# Editing an antibody Fv against a DUF2493 protein

The starting design is an antibody Fv modelled against a DUF2493 domain-containing protein from Enterobacterales.

Target sequence: MRVLICAGRFYADIHSVTRVLDLYHQSIAISVVIHGGHQSLGGVIEGWARENSAHVVRYPANWSLYGKYAEIRRNLFMLEDSQPELLLAFPGGEDTADCIKLARNAGIKVIEVEI

Starting design: VH: EVQLQQSGAELVRAGSSVKMSCKASGYTFKRSFINWVKQRPGQGLEWIGYINPSNGNIKYNEKFKGKTTLTVDKSSSTAYMQLRSLTSEDSAVYFCARTPRLHPPGRFEYWGQGTTLTVSS VL: DISMTQGTSSLSARLGDRVTISCRASQDIVLLVNWYQQKPDGTVSLLIYYEMILNSGVPSRFSGSGSGTDYSLTISTLEQEDIATYFCQQSWQYPLTFGGGTKLEIK

Predicted starting complex, target first:
Amino acid sequence: MRVLICAGRFYADIHSVTRVLDLYHQSIAISVVIHGGHQSLGGVIEGWARENSAHVVRYPANWSLYGKYAEIRRNLFMLEDSQPELLLAFPGGEDTADCIKLARNAGIKVIEVEI
Amino acid sequence: EVQLQQSGAELVRAGSSVKMSCKASGYTFKRSFINWVKQRPGQGLEWIGYINPSNGNIKYNEKFKGKTTLTVDKSSSTAYMQLRSLTSEDSAVYFCARTPRLHPPGRFEYWGQGTTLTVSS
Amino acid sequence: DISMTQGTSSLSARLGDRVTISCRASQDIVLLVNWYQQKPDGTVSLLIYYEMILNSGVPSRFSGSGSGTDYSLTISTLEQEDIATYFCQQSWQYPLTFGGGTKLEIK
Repeated sequence: MRVLICAGRFYADIHSVTRVLDLYHQSIAISVVIHGGHQSLGGVIEGWARENSAHVVRYPANWSLYGKYAEIRRNLFMLEDSQPELLLAFPGGEDTADCIKLARNAGIKVIEVEI
Repeated sequence: EVQLQQSGAELVRAGSSVKMSCKASGYTFKRSFINWVKQRPGQGLEWIGYINPSNGNIKYNEKFKGKTTLTVDKSSSTAYMQLRSLTSEDSAVYFCARTPRLHPPGRFEYWGQGTTLTVSS
Repeated sequence: DISMTQGTSSLSARLGDRVTISCRASQDIVLLVNWYQQKPDGTVSLLIYYEMILNSGVPSRFSGSGSGTDYSLTISTLEQEDIATYFCQQSWQYPLTFGGGTKLEIK
């Protein structure tokens, strides 16, 4: 299963992220983990993928090229290129809300994690 | 090569129903949304709705809810649109259009040739 | 619903002219605008998606620009085959909505 993870820039609850990933991995094996290069959680997500023999795909925003539209352009490309089967959305701001909206509009299953 | 082949022109009486088809070829039918678009003479384009062939999920423009029924036949890679209770306002060209892959919606990359519907009194 | 307004319904220009067609959304659509060409025979094709990205096979004389609520399509050097009606469309929010169209004619 290809899983996209999004979270707020300052979201740092590594135990919640790890717990949710473990839960879904035991139910349906996660083969690919997709994320946008989150500064706080990127290492946790990639560490989890290493421990579970899952592939990692990272989609950083290009601020120098796109300025204030860097994140929306990254989200559009990320969804099209990686074709996630599930979005795990952790608490976040406007970029997370936009990512959720785009994924739902594309017919991707979205789980919003409340904590 | 991706192709969307629509059924031929229709001349029907007011109050009746019509069902038109859109046959897809050159791609995996279940991996794309099929959209329907209306164009009345001298007017712009109106999005009617889409159907997701993989799971049968439908999203209608609220304006066309009750007027239209969208269906698919996976075995023939064909999408259908039924219009009911026809009036002169339903006289238009109707297009089917494909959104590439399941992500993201709303980019109509391939269009059928259109089906002209004429509703007579 | 997000309304899309093309302020010019008809436009005449000469071969070789630079032509710009405008489109305004009733709210911010965050670059999720697409542009379509409808030829006189009724054939519709996608020109540009997500504000500036050229669809495969579309000539480089076509370009898109804009942000927020204001978007435009530019033809840098008008050619005979560009006689068509041009529609903008937003894909930010359902229902998907189109502009009223701009008919381009060569004088």

All structures here are predictions, and effects on binding are computed from them, not measured. Numbering is sequential along each chain, and binder residues are marked VH or VL.

The Fv sits on a largely helical surface. VL V30, L31, L32 and Y50 cover target Y69, I72, R73 and L76, while VL W92 lies against target D98 and K101. VL Y94 and VH P105 meet target N105, and VH F33 meets target A106. Salt bridges join VH R107 to target E80 and VL E51 to target R73.

Each mutant is made from, and compared with, the current lead: the best design so far.

## Mutant 1

VH L102M ranks lower than the starting design. The CDR-H3 leucine only grazes target A106, and the more flexible methionine yields no reliable pose. So faint a contact does not explain the drop.

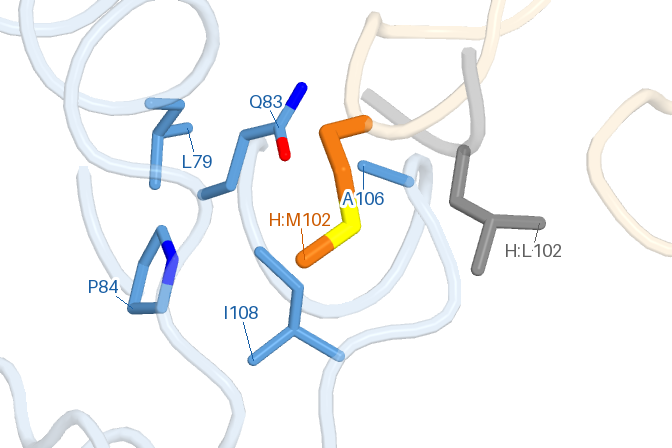
VH L102M near target Q83, A106 and I108, with the old side chain gray, the new one orange and target residues blue. In every panel, a dashed line is a polar contact in that particular model; the description keeps to bonds found in a majority of the models.

## Mutant 2

With VH R107G and VL M52D, predicted binding is weaker. Glycine cannot keep the arginine's salt bridge to target E80, and aspartate replaces a methionine resting on target R73. The mutant's placement is uncertain, and either edit could be responsible.

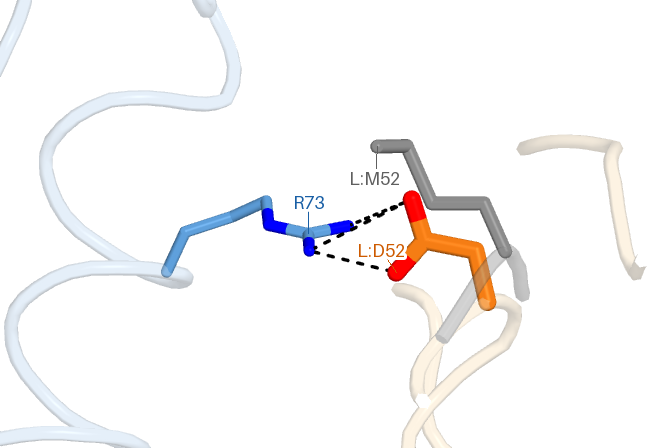
VL M52D beside target R73.

## Mutant 3

Combining VH R101G and P104L with VL Y50A and Y94K is predicted to be deleterious. The original VH residues barely reach the target, but VL Y50 packs on target L76 and VL Y94 on target N105. Losing both aromatic rings is a plausible cost, though no dependable pose confirms it.

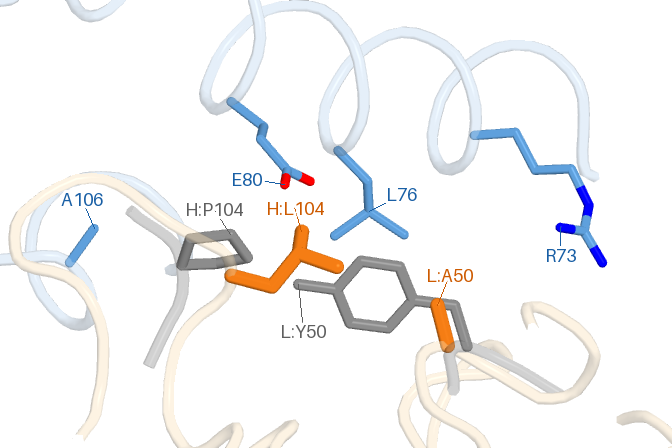
VH P104L and VL Y50A with target R73, L76, E80 and A106.

## Mutant 4

VH R107E with VL Y94F ranks lower. The first puts a negative charge where arginine paired with target E80; the second removes the hydroxyl from a tyrosine hydrogen-bonded to the backbone of target N105. Charge repulsion is a reasonable suspect, but the binding geometry is unresolved.

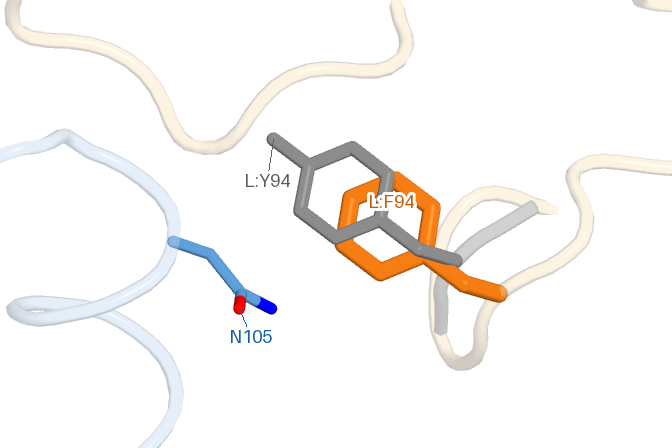
VL Y94F beside target N105.

## Mutant 5

Predicted binding weakens with VH F33Y and VL Y50I. A hydroxyl joins the ring lying on target A106, while a branched side chain replaces the ring on target L76. Either might spoil a nonpolar fit; the mutant does not dock convincingly.

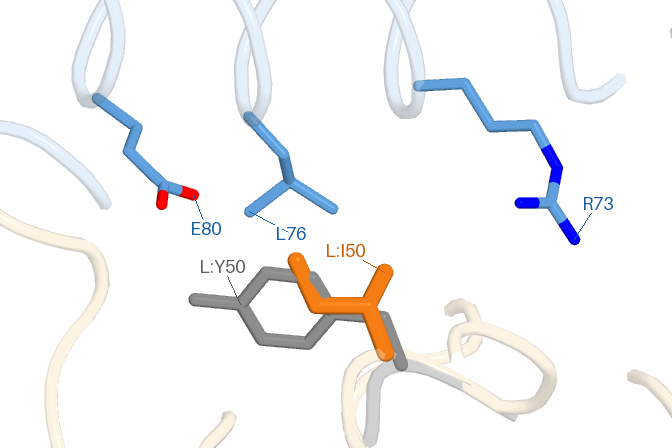
VL Y50I with target R73, L76 and E80.

## Mutant 6

VH P105K with VL V30L, L31W and Y50L ranks far lower. All four original residues pack against the target, reaching its N105, I72, Y69, R73 and L76. Bulkier CDR-L1 side chains could crowd the helix, and lysine loosens CDR-H3, but without a credible pose these remain guesses.

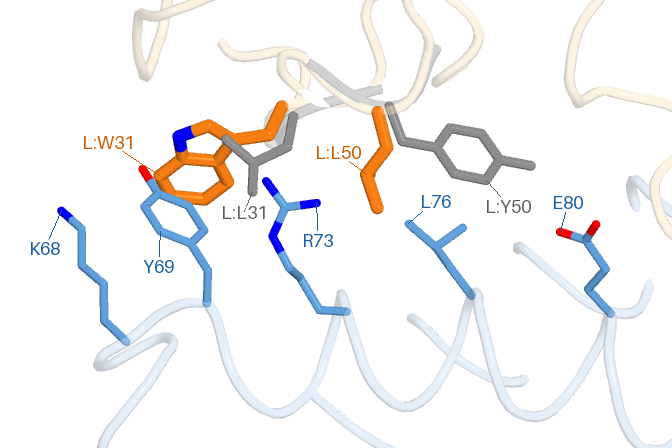
VL Y50L and L31W, overlaid on the earlier design's pose, with target Y69, R73 and L76.

## Mutant 7

The pair VL E51D and Y94V is predicted to be deleterious. Aspartate keeps the charge that pairs with target R73 but shortens its reach, and valine offers target N105 less surface than tyrosine. Neither explanation can be checked, since the pose is uncertain.

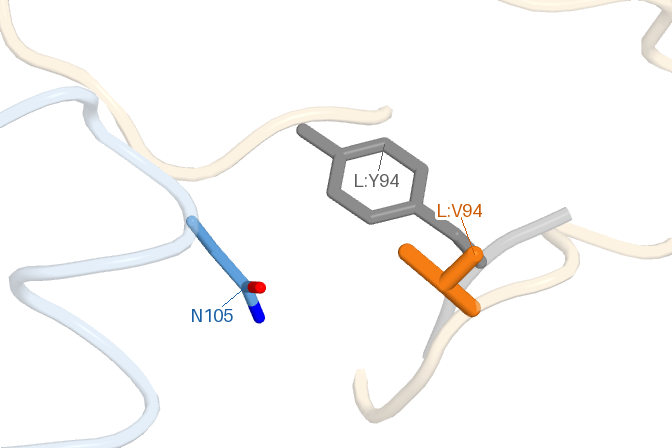
VL Y94V beside target N105.

## Mutant 8

For VH P104R and R107Q with VL L32I and Y50K, predicted binding is weaker. Glutamine gives up the charge facing target E80, and both VL edits alter residues covering target L76, where lysine seems a poor partner. No trustworthy complex emerges, so the starting design remains the current lead.

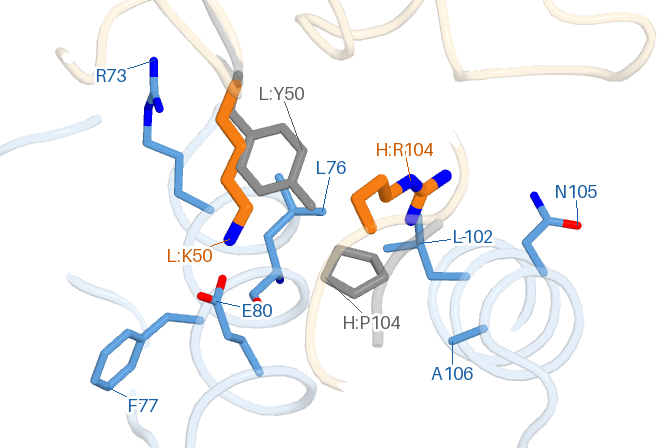
VH P104R and VL Y50K, overlaid on the earlier design's pose, with target R73, L76, E80 and A106.

## Mutant 9

VL Y49R with Y94F ranks higher and becomes the current lead. Framework residue VL Y49 had no consistent contact; arginine just reaches target E80, bringing a complementary charge. VL F94 still packs on target N105, without the hydrogen bond.

Elsewhere, VH L102 gains packing on target I108, and VL E51 on target R73 and L76. Target R73 loses its contact with VL M52 and its backbone hydrogen bond with VL Y50. Neither edit is tested alone, but VL Y94F is evidently tolerable here, which casts further suspicion on VH R107E in mutant 4.

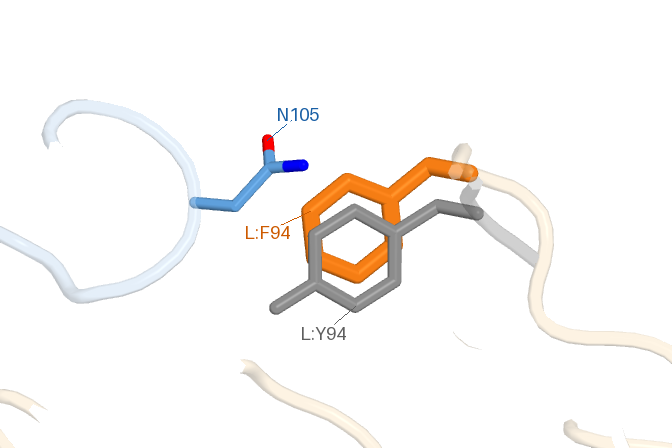
VL Y94F next to target N105.

## Mutant 10

VL W92R with F94Y ranks far lower. In the current lead, the CDR-L3 tryptophan spans target I72, D98, K101 and L102 and makes a backbone hydrogen bond with target N105. The other edit merely restores the starting tyrosine, so losing the broad indole ring is the likelier cause, although the mutant cannot be placed reliably.

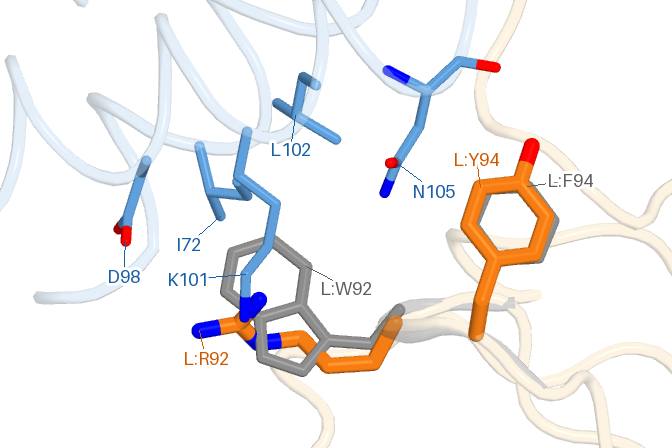
VL W92R and F94Y, overlaid on the earlier design's pose, with target I72, D98, K101, L102 and N105.

## Mutant 11

Together, VH F33W and P105S are predicted to be deleterious. Tryptophan keeps the contact with target A106 and adds target G107, but serine loses the proline's packing on target N105. VH L102 also leaves target I108. The larger ring apparently fails to offset a less well seated CDR-H3.

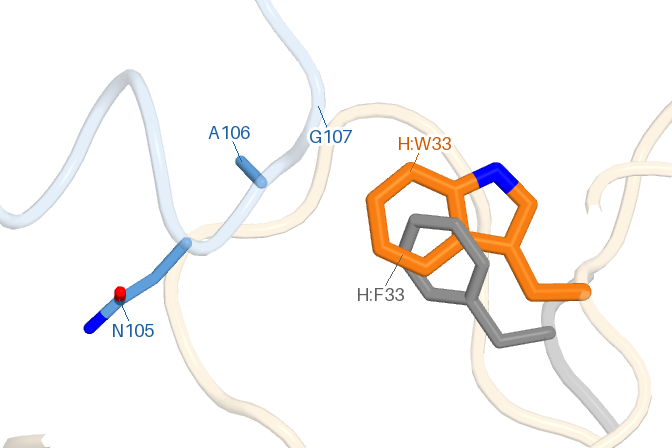
VH F33W with target N105, A106 and G107.

## Mutant 12

VL L31I is predicted to be neutral, leaving the current lead unchanged. Isoleucine retains the packing on target Y69 and R73 and picks up target I72, while VL W92 loses that same residue. One nonpolar contact seems simply to replace another.

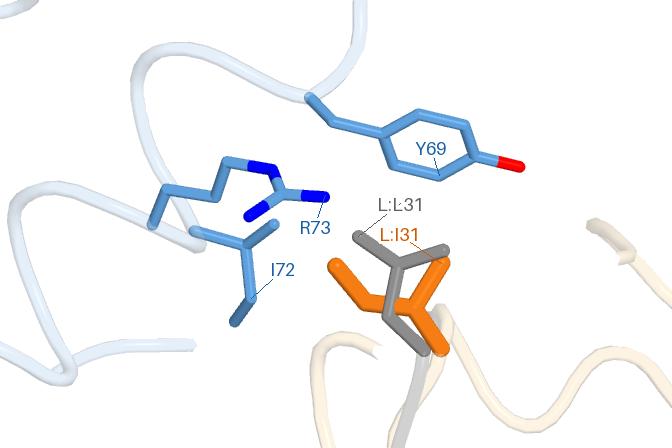
VL L31I with target Y69, I72 and R73.

## Mutant 13

With VL M52D alone, predicted binding is stronger, and the edit is carried forward. The CDR-L2 methionine no longer had a consistent partner; aspartate forms a salt bridge with target R73, the likely source of the gain.

Packing also shifts: VH H103 takes over target Q83 from VH L102, VH P104 settles on target L79 and E80, and VL E51 stops packing on target R73 and L76. Mutant 2 contained this same edit, so its loss probably reflects VH R107G or the earlier background.

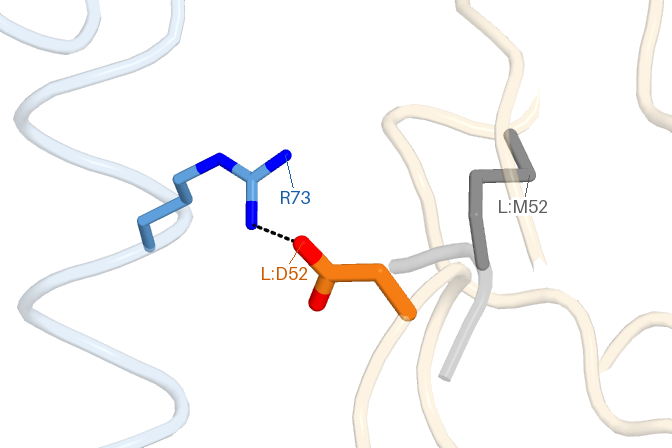
VL M52D next to target R73.

## Mutant 14

VH R31T, L102I, P105N and R107E together rank far lower. VH R31 only brushes target Q83, but the others are well engaged. VH L102 packs on target I108 and hydrogen-bonds backbone to backbone with target A106, VH P105 covers target L102 and N105, and VH R107 pairs with target E80. No convincing pose remains; disrupted CDR-H3 packing and charge reversal could both contribute.

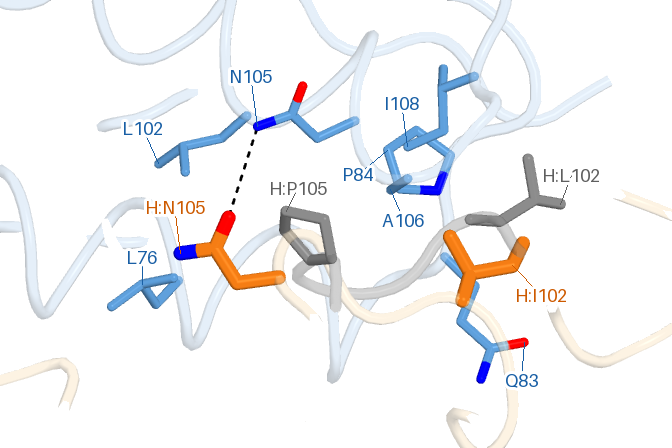
VH L102I and P105N with target L102, N105, A106 and I108.

## Mutant 15

VH R31T with VL V30Q, L31V and E51L is predicted to be beneficial, and all four edits enter the current lead. VH T31 drops the faint contact with target Q83. VL Q30 only skims target I72 and D98, where valine packed on target Y69 and I72. VL V31 keeps target Y69 but releases R73, and VL L51 gives up the salt bridge to target R73.

VH L102 regains target Q83, yet these mostly lost contacts do not explain the improvement. Perhaps VL D52 makes a second acid beside target R73 unnecessary.

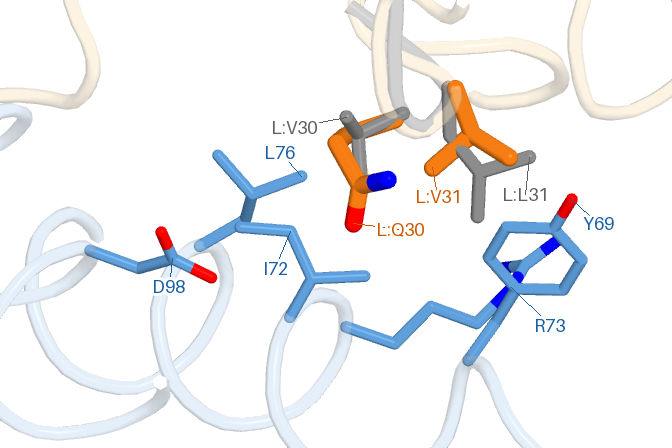
VL L31V and V30Q with target Y69, I72, R73 and D98.

## Mutant 16

Predicted binding is far weaker with VH P104G. The proline now packs on target L76, L79 and E80, and glycine leaves no well-defined complex. It removes both a nonpolar ring and a backbone constraint, so it probably costs CDR-H3 shape as well as contact.

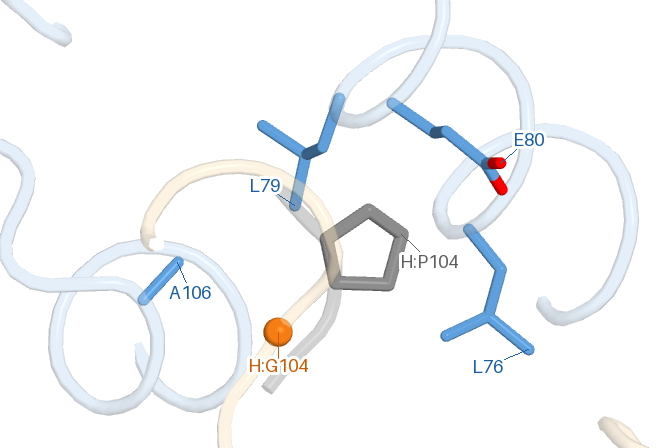
VH P104G with target L76, L79, E80 and A106.

## The final design

Mutant 15 is the best overall and ranks far higher than the start, with moderate confidence in its predicted interface. It carries VH R31T and VL V30Q, L31V, Y49R, E51L, M52D and Y94F.

Final design: VH: EVQLQQSGAELVRAGSSVKMSCKASGYTFKTSFINWVKQRPGQGLEWIGYINPSNGNIKYNEKFKGKTTLTVDKSSSTAYMQLRSLTSEDSAVYFCARTPRLHPPGRFEYWGQGTTLTVSS VL: DISMTQGTSSLSARLGDRVTISCRASQDIQVLVNWYQQKPDGTVSLLIRYLDILNSGVPSRFSGSGSGTDYSLTISTLEQEDIATYFCQQSWQFPLTFGGGTKLEIK

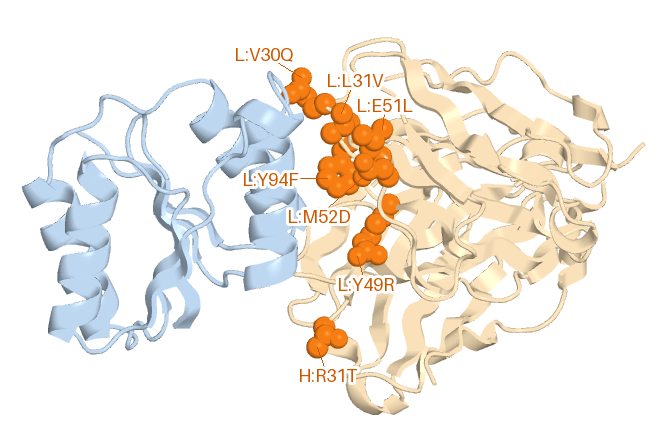
The final complex, with the target pale blue, the binder pale orange and side chains that differ from the start as orange spheres.

## What this target wants

The predictions favor complementary charges around a nonpolar center. Target R73 takes an acid at VL 52, while target E80 forms salt bridges with both VH R107 and VL R49 in the final model.

Rings and aliphatic side chains supply the packing. VH P104, VL L32 and VL Y50 cover target L76, and VL W92 lies on target D98 and K101. VH P105 and VL F94 meet target N105, while VH F33 and L102 engage target A106 and I108, respectively. Facing target Y69, VL 31 accepts leucine, isoleucine or valine.

The predictions most directly discourage glycine at VH 104 and methionine at VH 102. Replacing VH P105, VH R107, VL Y50 or VL W92 also looks risky, although those edits always came with others.